Interviewer: The target is the prephenate dehydratase TdaC from Alphaproteobacteria, possibly one domain of it, and the binder is a nanobody.

Target sequence: MDVQFETNSDVGYIPDAETFAWVKQVHTLGPTGTNCERAALSWALRRCQNASVKLHRTMEQAADSVACQDGAVLVGVVAYPHLHSIIYAHIQKMKLLDVFIMNTDNMVLASRTGAEPLTCATHPAPEKLLPTKVERRFVSSNVVAARDCAEGHADGCITTLCAAEKFGLPILRKFGPVPMGFTIHGPLEKRACQDCTQHA

Starting nanobody: QVQLQESGGGLVQPGGSLRLSCTASESLPNFYYVGWYRQISGKERELVARILIADSSTDYSDSVKGRFTITRDNTKNTVYLQMNSLKRGDTAVYYCNALAKREYEYPPIWGQGTQVTVSS

Structure prediction before any mutation:
């Protein structure tokens, strides 16, 4: 049984800085206040002419939106659980175009009351910052972790310092910024979106 | 719908000066950046200058550095482009441009454009 992947000899090299002028939309995990948002805005400012930035509830939703749009790219993060699944789910339409390092916002343990939490909201990526005994409530982003903690869905959260302050959460521990890899995924060729209208 | 209104374009001789104004229909902190693009006849739009609203940092194209200055006045929701030492090659339609802040997106916003003509 042979598995055959379509390849192009130009696929897989990283283009120089001027090749991203064609990008009109940059998609990534939201909401506002996430490290992916900061990465997307910074990359768009440096590498694009005048791209919009679109924020999604999950990285998977962002990837689906990019796979069928003219002039769109996805900002992924190397720490996203199962990033490989997103890559292989879209291998016929997207490839890695760029990679860069940016420090995350300061990562913190926060709690609603200032007491040591028994349950914490956390995205799966940083969850190991919690002691094993703390029960995890997994959420889609660091900002959602802070929001859900503030709304009483967990006693504490792992989140960014900025998000914890936005929701008025007492800070129990600071872990500092984390140098983090971010990835840009986009079309195999710079092509008009010729397949997007068939999803009616 | 957020709007950007340009003014200040016109005819000027080489070596002259103009000041463009861009007034936003929303408070300037509602934007990630505000700036100016231009379209020289027969060419694509190109960045001229922009100012990031949060920290006032600026970015200029190489062709205008030292001659053009972008500034802002938050009380008037206005961004200015002071254009000095104008050259014939600066003749273009100048567009105000901004990246708006919204909860789940940062859409670009464009003005209608104002003509700048540098001619003897």
């Amino acid at each position: 049984m042979d598995v055959q992947f379509e390849t192009n000899s130009d696929v897989g090299y990283i283009p120089d800085a001027e090749t991203f002028a064609w990008v009109k939309q940059v998609h990534t995990l939201g909401p506002t206040g996430t490290n992916c948002e900061r990465a997307a805005l910074s990359w768009a400012l440096r590498r694009c002419q005048n791209a919009s930035v679109k924020l999604h509830r999950t990285m998977e939703q962002a990837a689906d939106s990019v796979a069928c749009q003219d002039g769109a790219v996805l900002v992924g993060v190397v720490a996203y659980p199962h990033l490989h699944s997103i890559i292989y789910a879209h291998i016929q339409k997207m490839k890695l175009l760029d990679v860069f390092i940016m420090n995350t916002d300061n990562m913190v343990l926060a709690s609603r009351t200032g007491a040591e939490p028994l349950t914490c909201a956390t995205h799966p990526a940083p969850e190991k910052l919690l002691p094993t005994k703390v029960e995890r409530r997994f959420v889609s982003s660091n900002v959602v972790a802070a929001r859900d903690c503030a709304e009483g869905h967990a006693d504490g959260c792992i989140t960014t310092l900025c998000a914890a302050e936005k929701f008025g959460l007492p800070i129990l521990r600071k872990f500092g910024p984390v140098p983090m890899g971010f990835t840009i995924h986009g079309p195999l060729e710079k092509r008009a979106c010729q397949d997007c209208t068939q999803h009616a | 719908q957020v709007q950007l209104q340009e003014s200040g374009g016109g005819l000027v001789q080489p070596g002259g000066s103009l000041r463009l104004s861009c007034t936003a229909s929303e408070s300037l902190p509602n934007f990630y950046y505000v700036g100016w693009y231009r379209q020289i006849s027969g060419k694509e739009r190109e960045l001229v200058a922009r100012i990031l609203i949060a920290d006032s940092s600026t970015d200029y194209s190489d062709s205008v550095k030292g001659r053009f200055t972008i500034t802002r006045d938050n009380t008037k929701n206005t961004v200015y482009l002071q254009m000095n030492s104008l050259k014939r090659g600066d003749t273009a339609v100048y567009y105000c441009n901004a990246l708006a802040k919204r909860e789940y997106e940062y859409p670009p916003i464009w003005g209608q454009g104002t003509q700048v003509t540098v001619s003897s």

How does the starting design sit?

Designer: All structures and binding outcomes here come from computation, not measurement. Numbering is sequential along each chain, with no antibody scheme.

The binder's CDR3 runs along a target strand, with Y104 and Y106 making backbone hydrogen bonds to target L55 and V53. Y106 also hydrogen-bonds to target E37 and packs against target L41, while binder E105 forms a salt bridge with target K54. Binder Y32, Y33, R50 and L52 cover the helix bearing target L41 and L45. Binder Y33, N97 and W110 surround target N50.

Interviewer: Each variant edits the parent, the best binder so far. What happens with L52F, Y104F and E105D?

Designer: That variant is far inferior by the score. The model cannot place it confidently. In the parent, L52 touches target L45, and Y104 rests on target P31 and L55. The shorter aspartate might struggle to reach target K54, but the three edits cannot be separated.

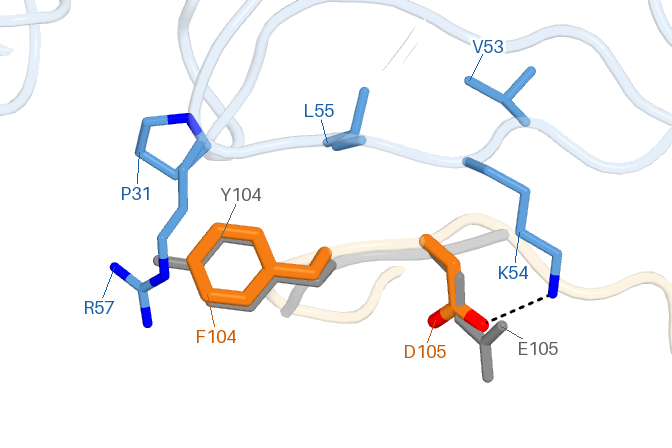
Y104F and E105D near target P31, K54 and L55, with old side chains gray, new ones orange and target residues blue. Throughout, dashed lines are the polar contacts of just the one model drawn; the text follows the consensus of the predictions, so the two can differ.

Interviewer: And E103G with Y104F and E105D?

Designer: By the model, it is much less likely to bind, again with no reliable placement. E103 only grazes target T32 and L55, though glycine may loosen CDR3. The two edits shared with the previous variant are suspects, individually or together.

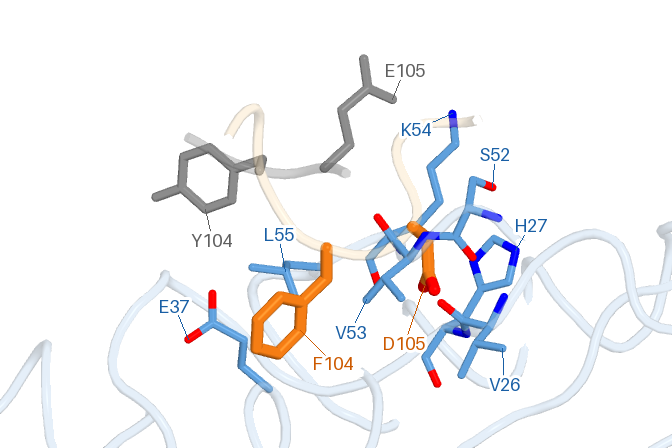
Y104F and E105D, overlaid on the parent's pose, near target V53, K54 and L55.

Interviewer: What about V34M, A54E, S57T and Y104W?

Designer: This one is superior by the score and becomes the parent. Tryptophan keeps the backbone bond to target L55, and its larger ring extends the packing from target P31 and L55 to G30, H56 and R57. That may help, although the other edits, which make no steady target contact, could contribute too.

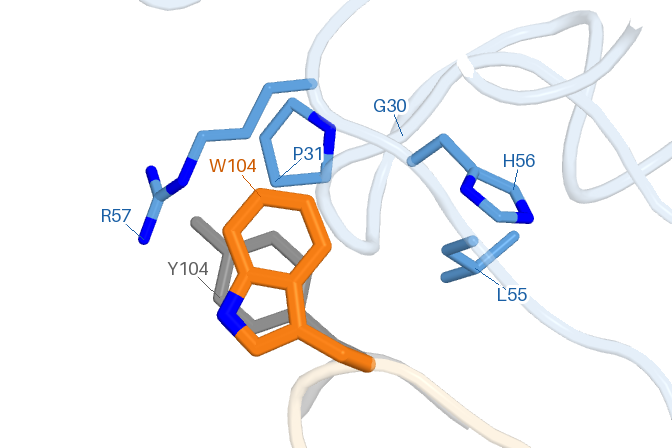
Y104W beside target G30, P31, L55, H56 and R57.

Interviewer: How do P107N and P108H fare?

Designer: The model rates the variant more likely to bind, so both carry forward. The prolines lay by target S52. Now N107 hydrogen-bonds to target K54, and H108 to the backbone of target N50 and A51. Binder Y37 also gains a bond to target N50. Unlike proline, both new residues can donate hydrogen bonds, which plausibly suits this polar stretch.

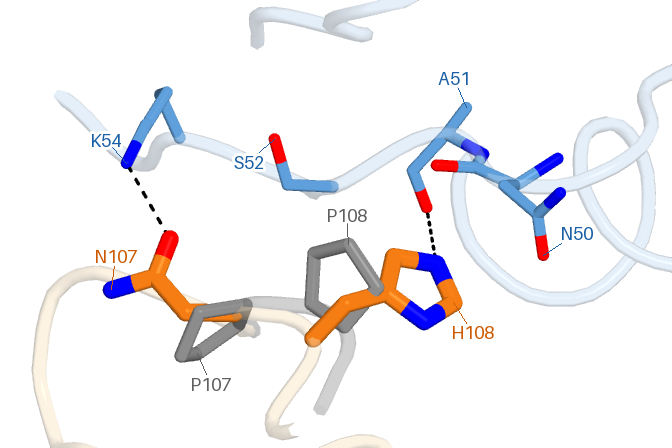
P107N and P108H with target N50, A51, S52 and K54.

Interviewer: What of Y33H, E105P, Y106N and N107G?

Designer: By the score, they leave the design far inferior. No dependable pose emerges. The edits replace the rings lying against target L45 and L41, along with both side chains bonded to target K54. Proline could also distort the strand pairing.

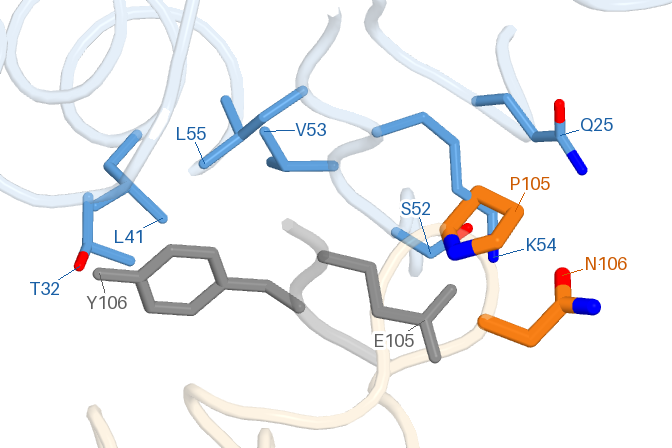
Y106N and E105P, overlaid on the parent's pose, near target L41, V53 and K54.

Interviewer: Suppose the edits are W104V, E105I and H108V?

Designer: Binding becomes much less likely, by the model. V104 retains the backbone bond to target L55 but loses tryptophan's broad packing. I105 touches target K54 without a salt bridge, and V108 touches target N50 without histidine's hydrogen bonds. Binder Y37, E103 and N107 lose bonds too. Small hydrophobic side chains seem a poor substitute for that network.

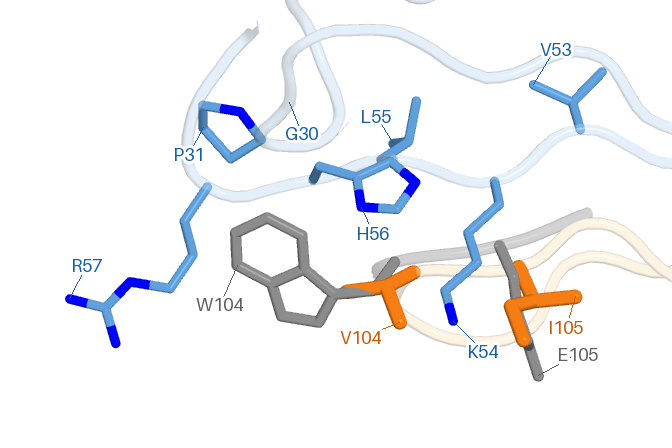
W104V and E105I near target P31, K54, L55 and R57.

Interviewer: And A100L, W104Y and E105T?

Designer: The result is far inferior by the score. Position 100 in CDR3 makes no steady contact either way. Y104 covers just target P31 and L55, and neutral T105 trades the salt bridge for packing on target K54. Binder R50 gains a bond to the backbone of target L45. The lost charge may matter, but it is not tested alone.

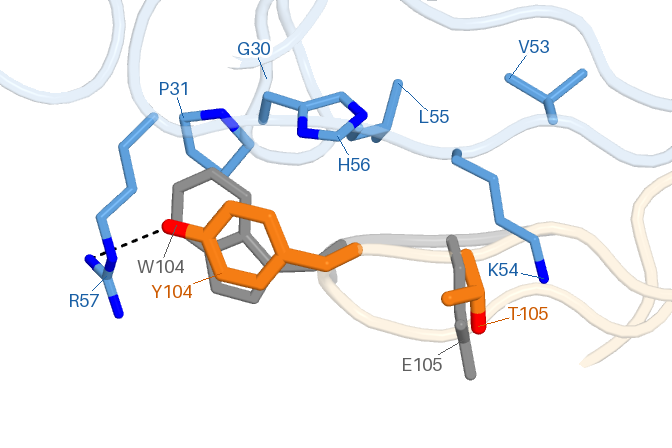
W104Y and E105T near target P31, K54 and L55.

Interviewer: What comes of T57I, W104Y and H108P?

Designer: A design more likely to bind, by the model, and a new parent. Y104 keeps the backbone bond to target L55 without tryptophan's packing, so the larger ring is evidently dispensable. P108 gives up histidine's bonds but nestles against target N50, A51 and S52. Binder Y33 and N97 regain bonds to target N50, while E103 loses one to target T32. I57, in CDR2, has no steady contact. A better fit around target N50 is one possible explanation.

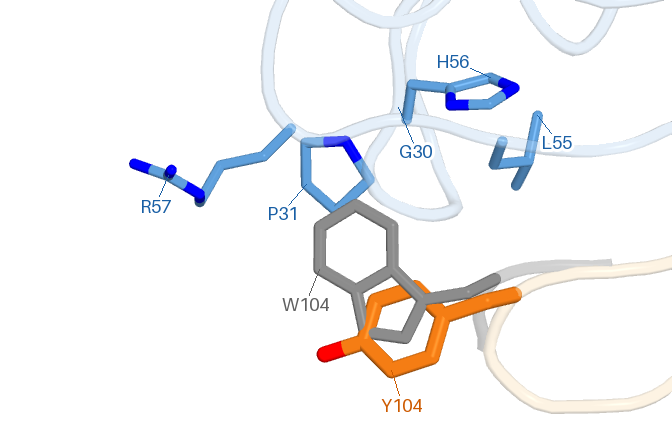
W104Y beside target G30, P31, L55, H56 and R57.

Interviewer: How about Y32M, R50K, L52N and Y104F?

Designer: The score marks that variant as far inferior. Its placement is uncertain. Three edits alter the cover over target L41 and L45, including a polar asparagine where leucine met leucine. Phenylalanine could in principle keep the backbone bond at 104, yet all three variants carrying it fare badly.

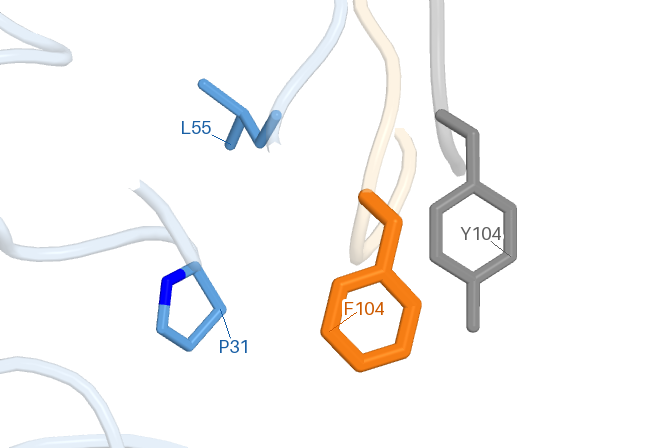
Y104F near target P31 and L55.

Interviewer: And Y33F, R50G, E105W and Y106D?

Designer: Much less likely to bind, by the model, which finds no convincing pose. F33 lacks the hydroxyl for bonding to target N50, and G50 has no side chain to cover target L45. D106 would put a negative charge near target E37. In this parent, E105 only brushes target V53 and K54, so its replacement is harder to interpret.

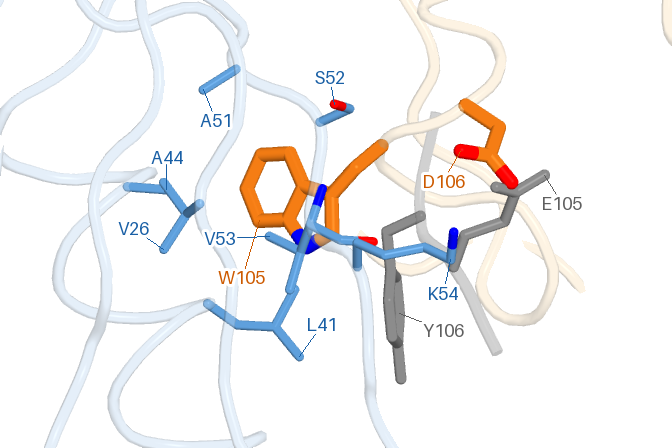
Y106D and E105W, overlaid on the parent's pose, near target L41, V53 and K54.

Interviewer: What do Y32P and R50L do?

Designer: They make the design inferior by the score. The binder shifts, and P32 hardly reaches target L41, which tyrosine covered. L50 packs against target L45 and R46, and binder D59 gains a salt bridge to that arginine. But binder Y33 and Y37 lose their bonds to target N50, and L52 leaves target L45. The new contacts apparently do not repay those losses.

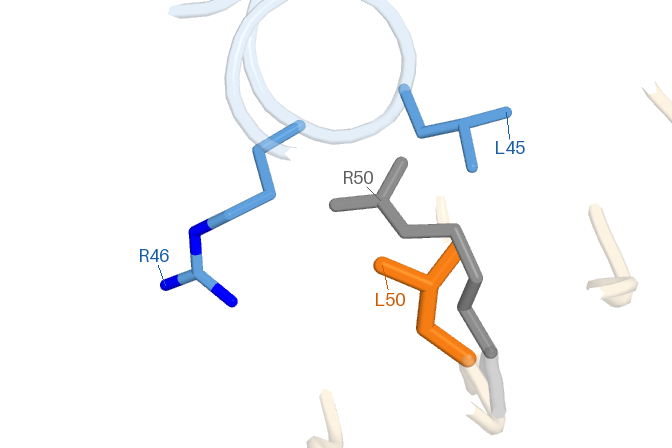
R50L with target L45 and R46, the parent overlaid on the new pose.

Interviewer: What about Y32W, R50M, Y104I and Y106F?

Designer: By the model, the variant is far less likely to bind. It has no trustworthy pose. F106 lacks the hydroxyl for bonding to target E37, I104 removes a ring beside target L55, and the other edits reshape the contact with target L41 and L45. Any of these could matter.

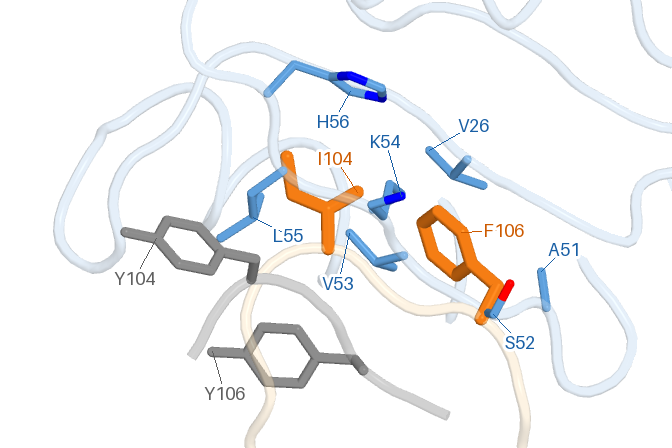
Y106F and Y104I, overlaid on the parent's pose, near target V53, K54 and L55.

Interviewer: And Y33F with Y106G?

Designer: That pair is far inferior by the score. The model cannot settle on a placement. Glycine removes the ring packed against target E37, L41 and V53, and may slacken the strand. F33 also forfeits the bond to target N50.

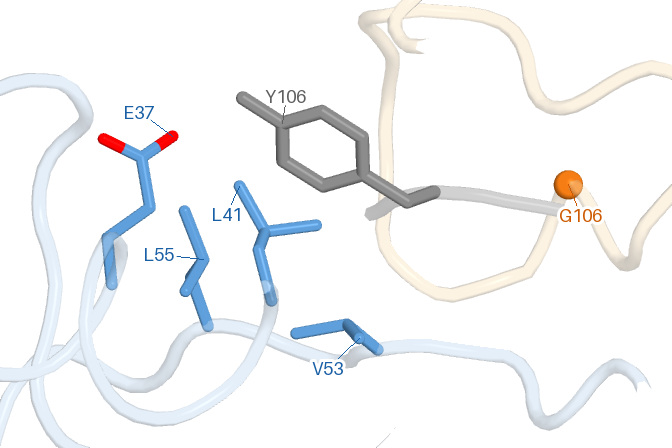
Y106G, overlaid on the parent's pose, with target E37, L41, V53 and L55.

Interviewer: Where do Y32F, L99K and Y106A lead?

Designer: To a design much less likely to bind, by the model. Its pose is unresolved. Alanine probably leaves a gap where Y106 sat, and K99 brings charge to a position that skims target L41 and A51. F32 at least keeps a ring for target L41.

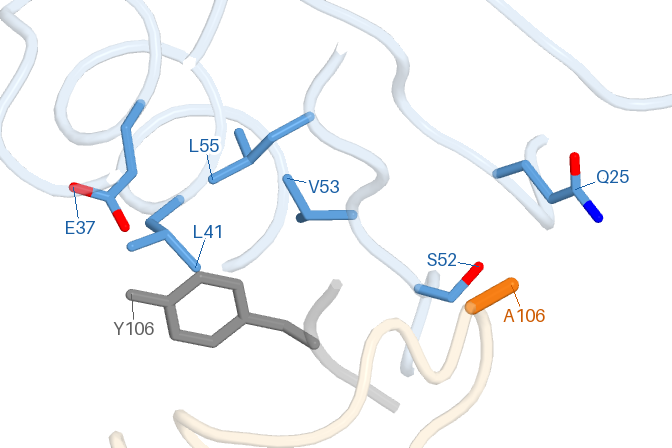
Y106A, overlaid on the parent's pose, near target E37, L41 and V53.

Interviewer: What if Y106A comes with E105D and P108T?

Designer: This too is far inferior by the score. No firm pose appears. Besides losing the tyrosine and shortening E105, it gives up proline's rigidity against target N50, A51 and S52, so CDR3 may be less well braced.

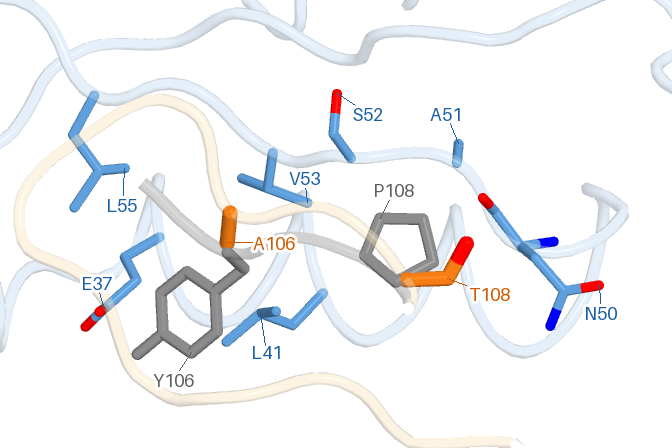
Y106A and P108T, overlaid on the parent's pose, near target E37, L41, N50 and S52.

Interviewer: How do R50E, E105Y and Y106F turn out?

Designer: The model considers binding far less likely. It offers no secure placement. The edits reverse the charge beside target L45, remove an acid near target K54 and drop the hydroxyl bonded to target E37. Their shares of the loss are unknown.

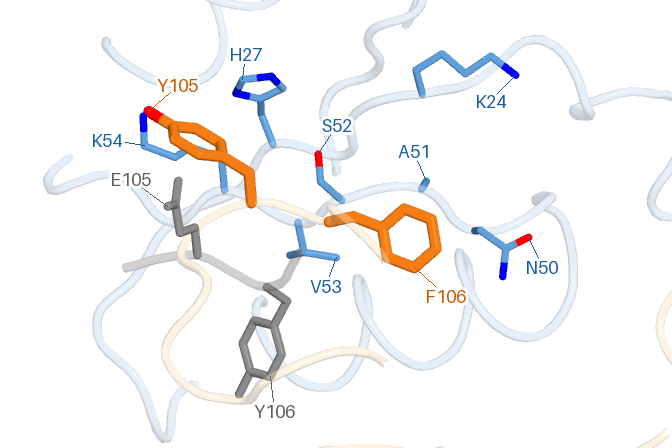
Y106F and E105Y, overlaid on the parent's pose, near target S52, V53 and K54.

Interviewer: And Y32R, Y33L, R50P and Y106F?

Designer: By the score, far inferior. In a shifted pose, R32 forms a salt bridge with target E37, while L33 and P50 still touch target L45. F106 keeps its backbone bond to target V53 but loses the bond to target E37 and the packing on target L41. Binder Y33's bond to target N50 goes, as do those from Y37 and N97. Losing that cluster may outweigh the new salt bridge.

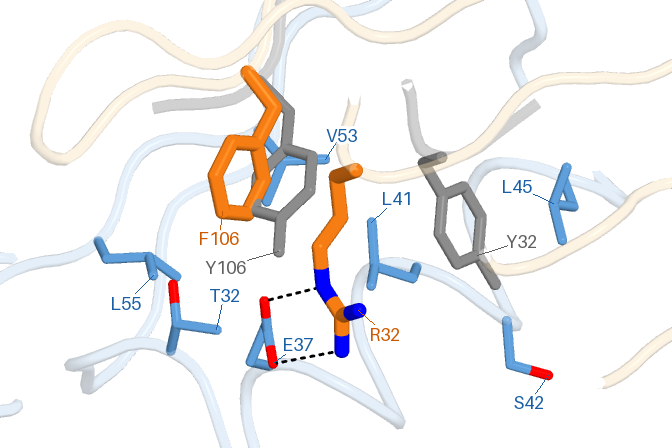
Y106F and Y32R near target E37, L41, V53 and L55.

Interviewer: Which design comes out best overall?

Designer: The parent produced by T57I, W104Y and H108P. It is far superior to the start by the score, with a confidently modelled interface.

Final nanobody: QVQLQESGGGLVQPGGSLRLSCTASESLPNFYYMGWYRQISGKERELVARILIEDSITDYSDSVKGRFTITRDNTKNTVYLQMNSLKRGDTAVYYCNALAKREYEYNPIWGQGTQVTVSS

Its net edits are V34M, A54E, S57I and P107N. None makes a steady target contact in this design, so direct contacts do not fully explain the gain.

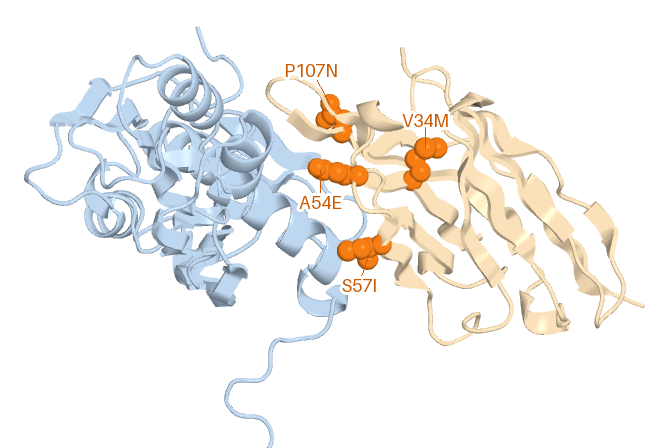
The final complex, with the target pale blue, the binder pale orange and side chains that differ from the start as orange spheres.

Interviewer: So what does this target want from a binder?

Designer: The predictions favor a CDR3 paired through its backbone with target V53 and L55. They favor tyrosine or tryptophan at binder 104, and tyrosine at 106, whose ring packs against target L41 while its hydroxyl reaches target E37. Proline or histidine suits 108.

They also favor binder Y32 over target L41, with Y33, R50 and L52 over target L45. Around target N50, they favor hydrogen bonds from binder Y33, Y37 and N97, with W110 packed alongside.

Avoid trading that cluster for new contacts elsewhere, and be wary of replacing binder Y106, E105 or R50. Every variant that replaces one of them is predicted to be worse, though always in company with other edits.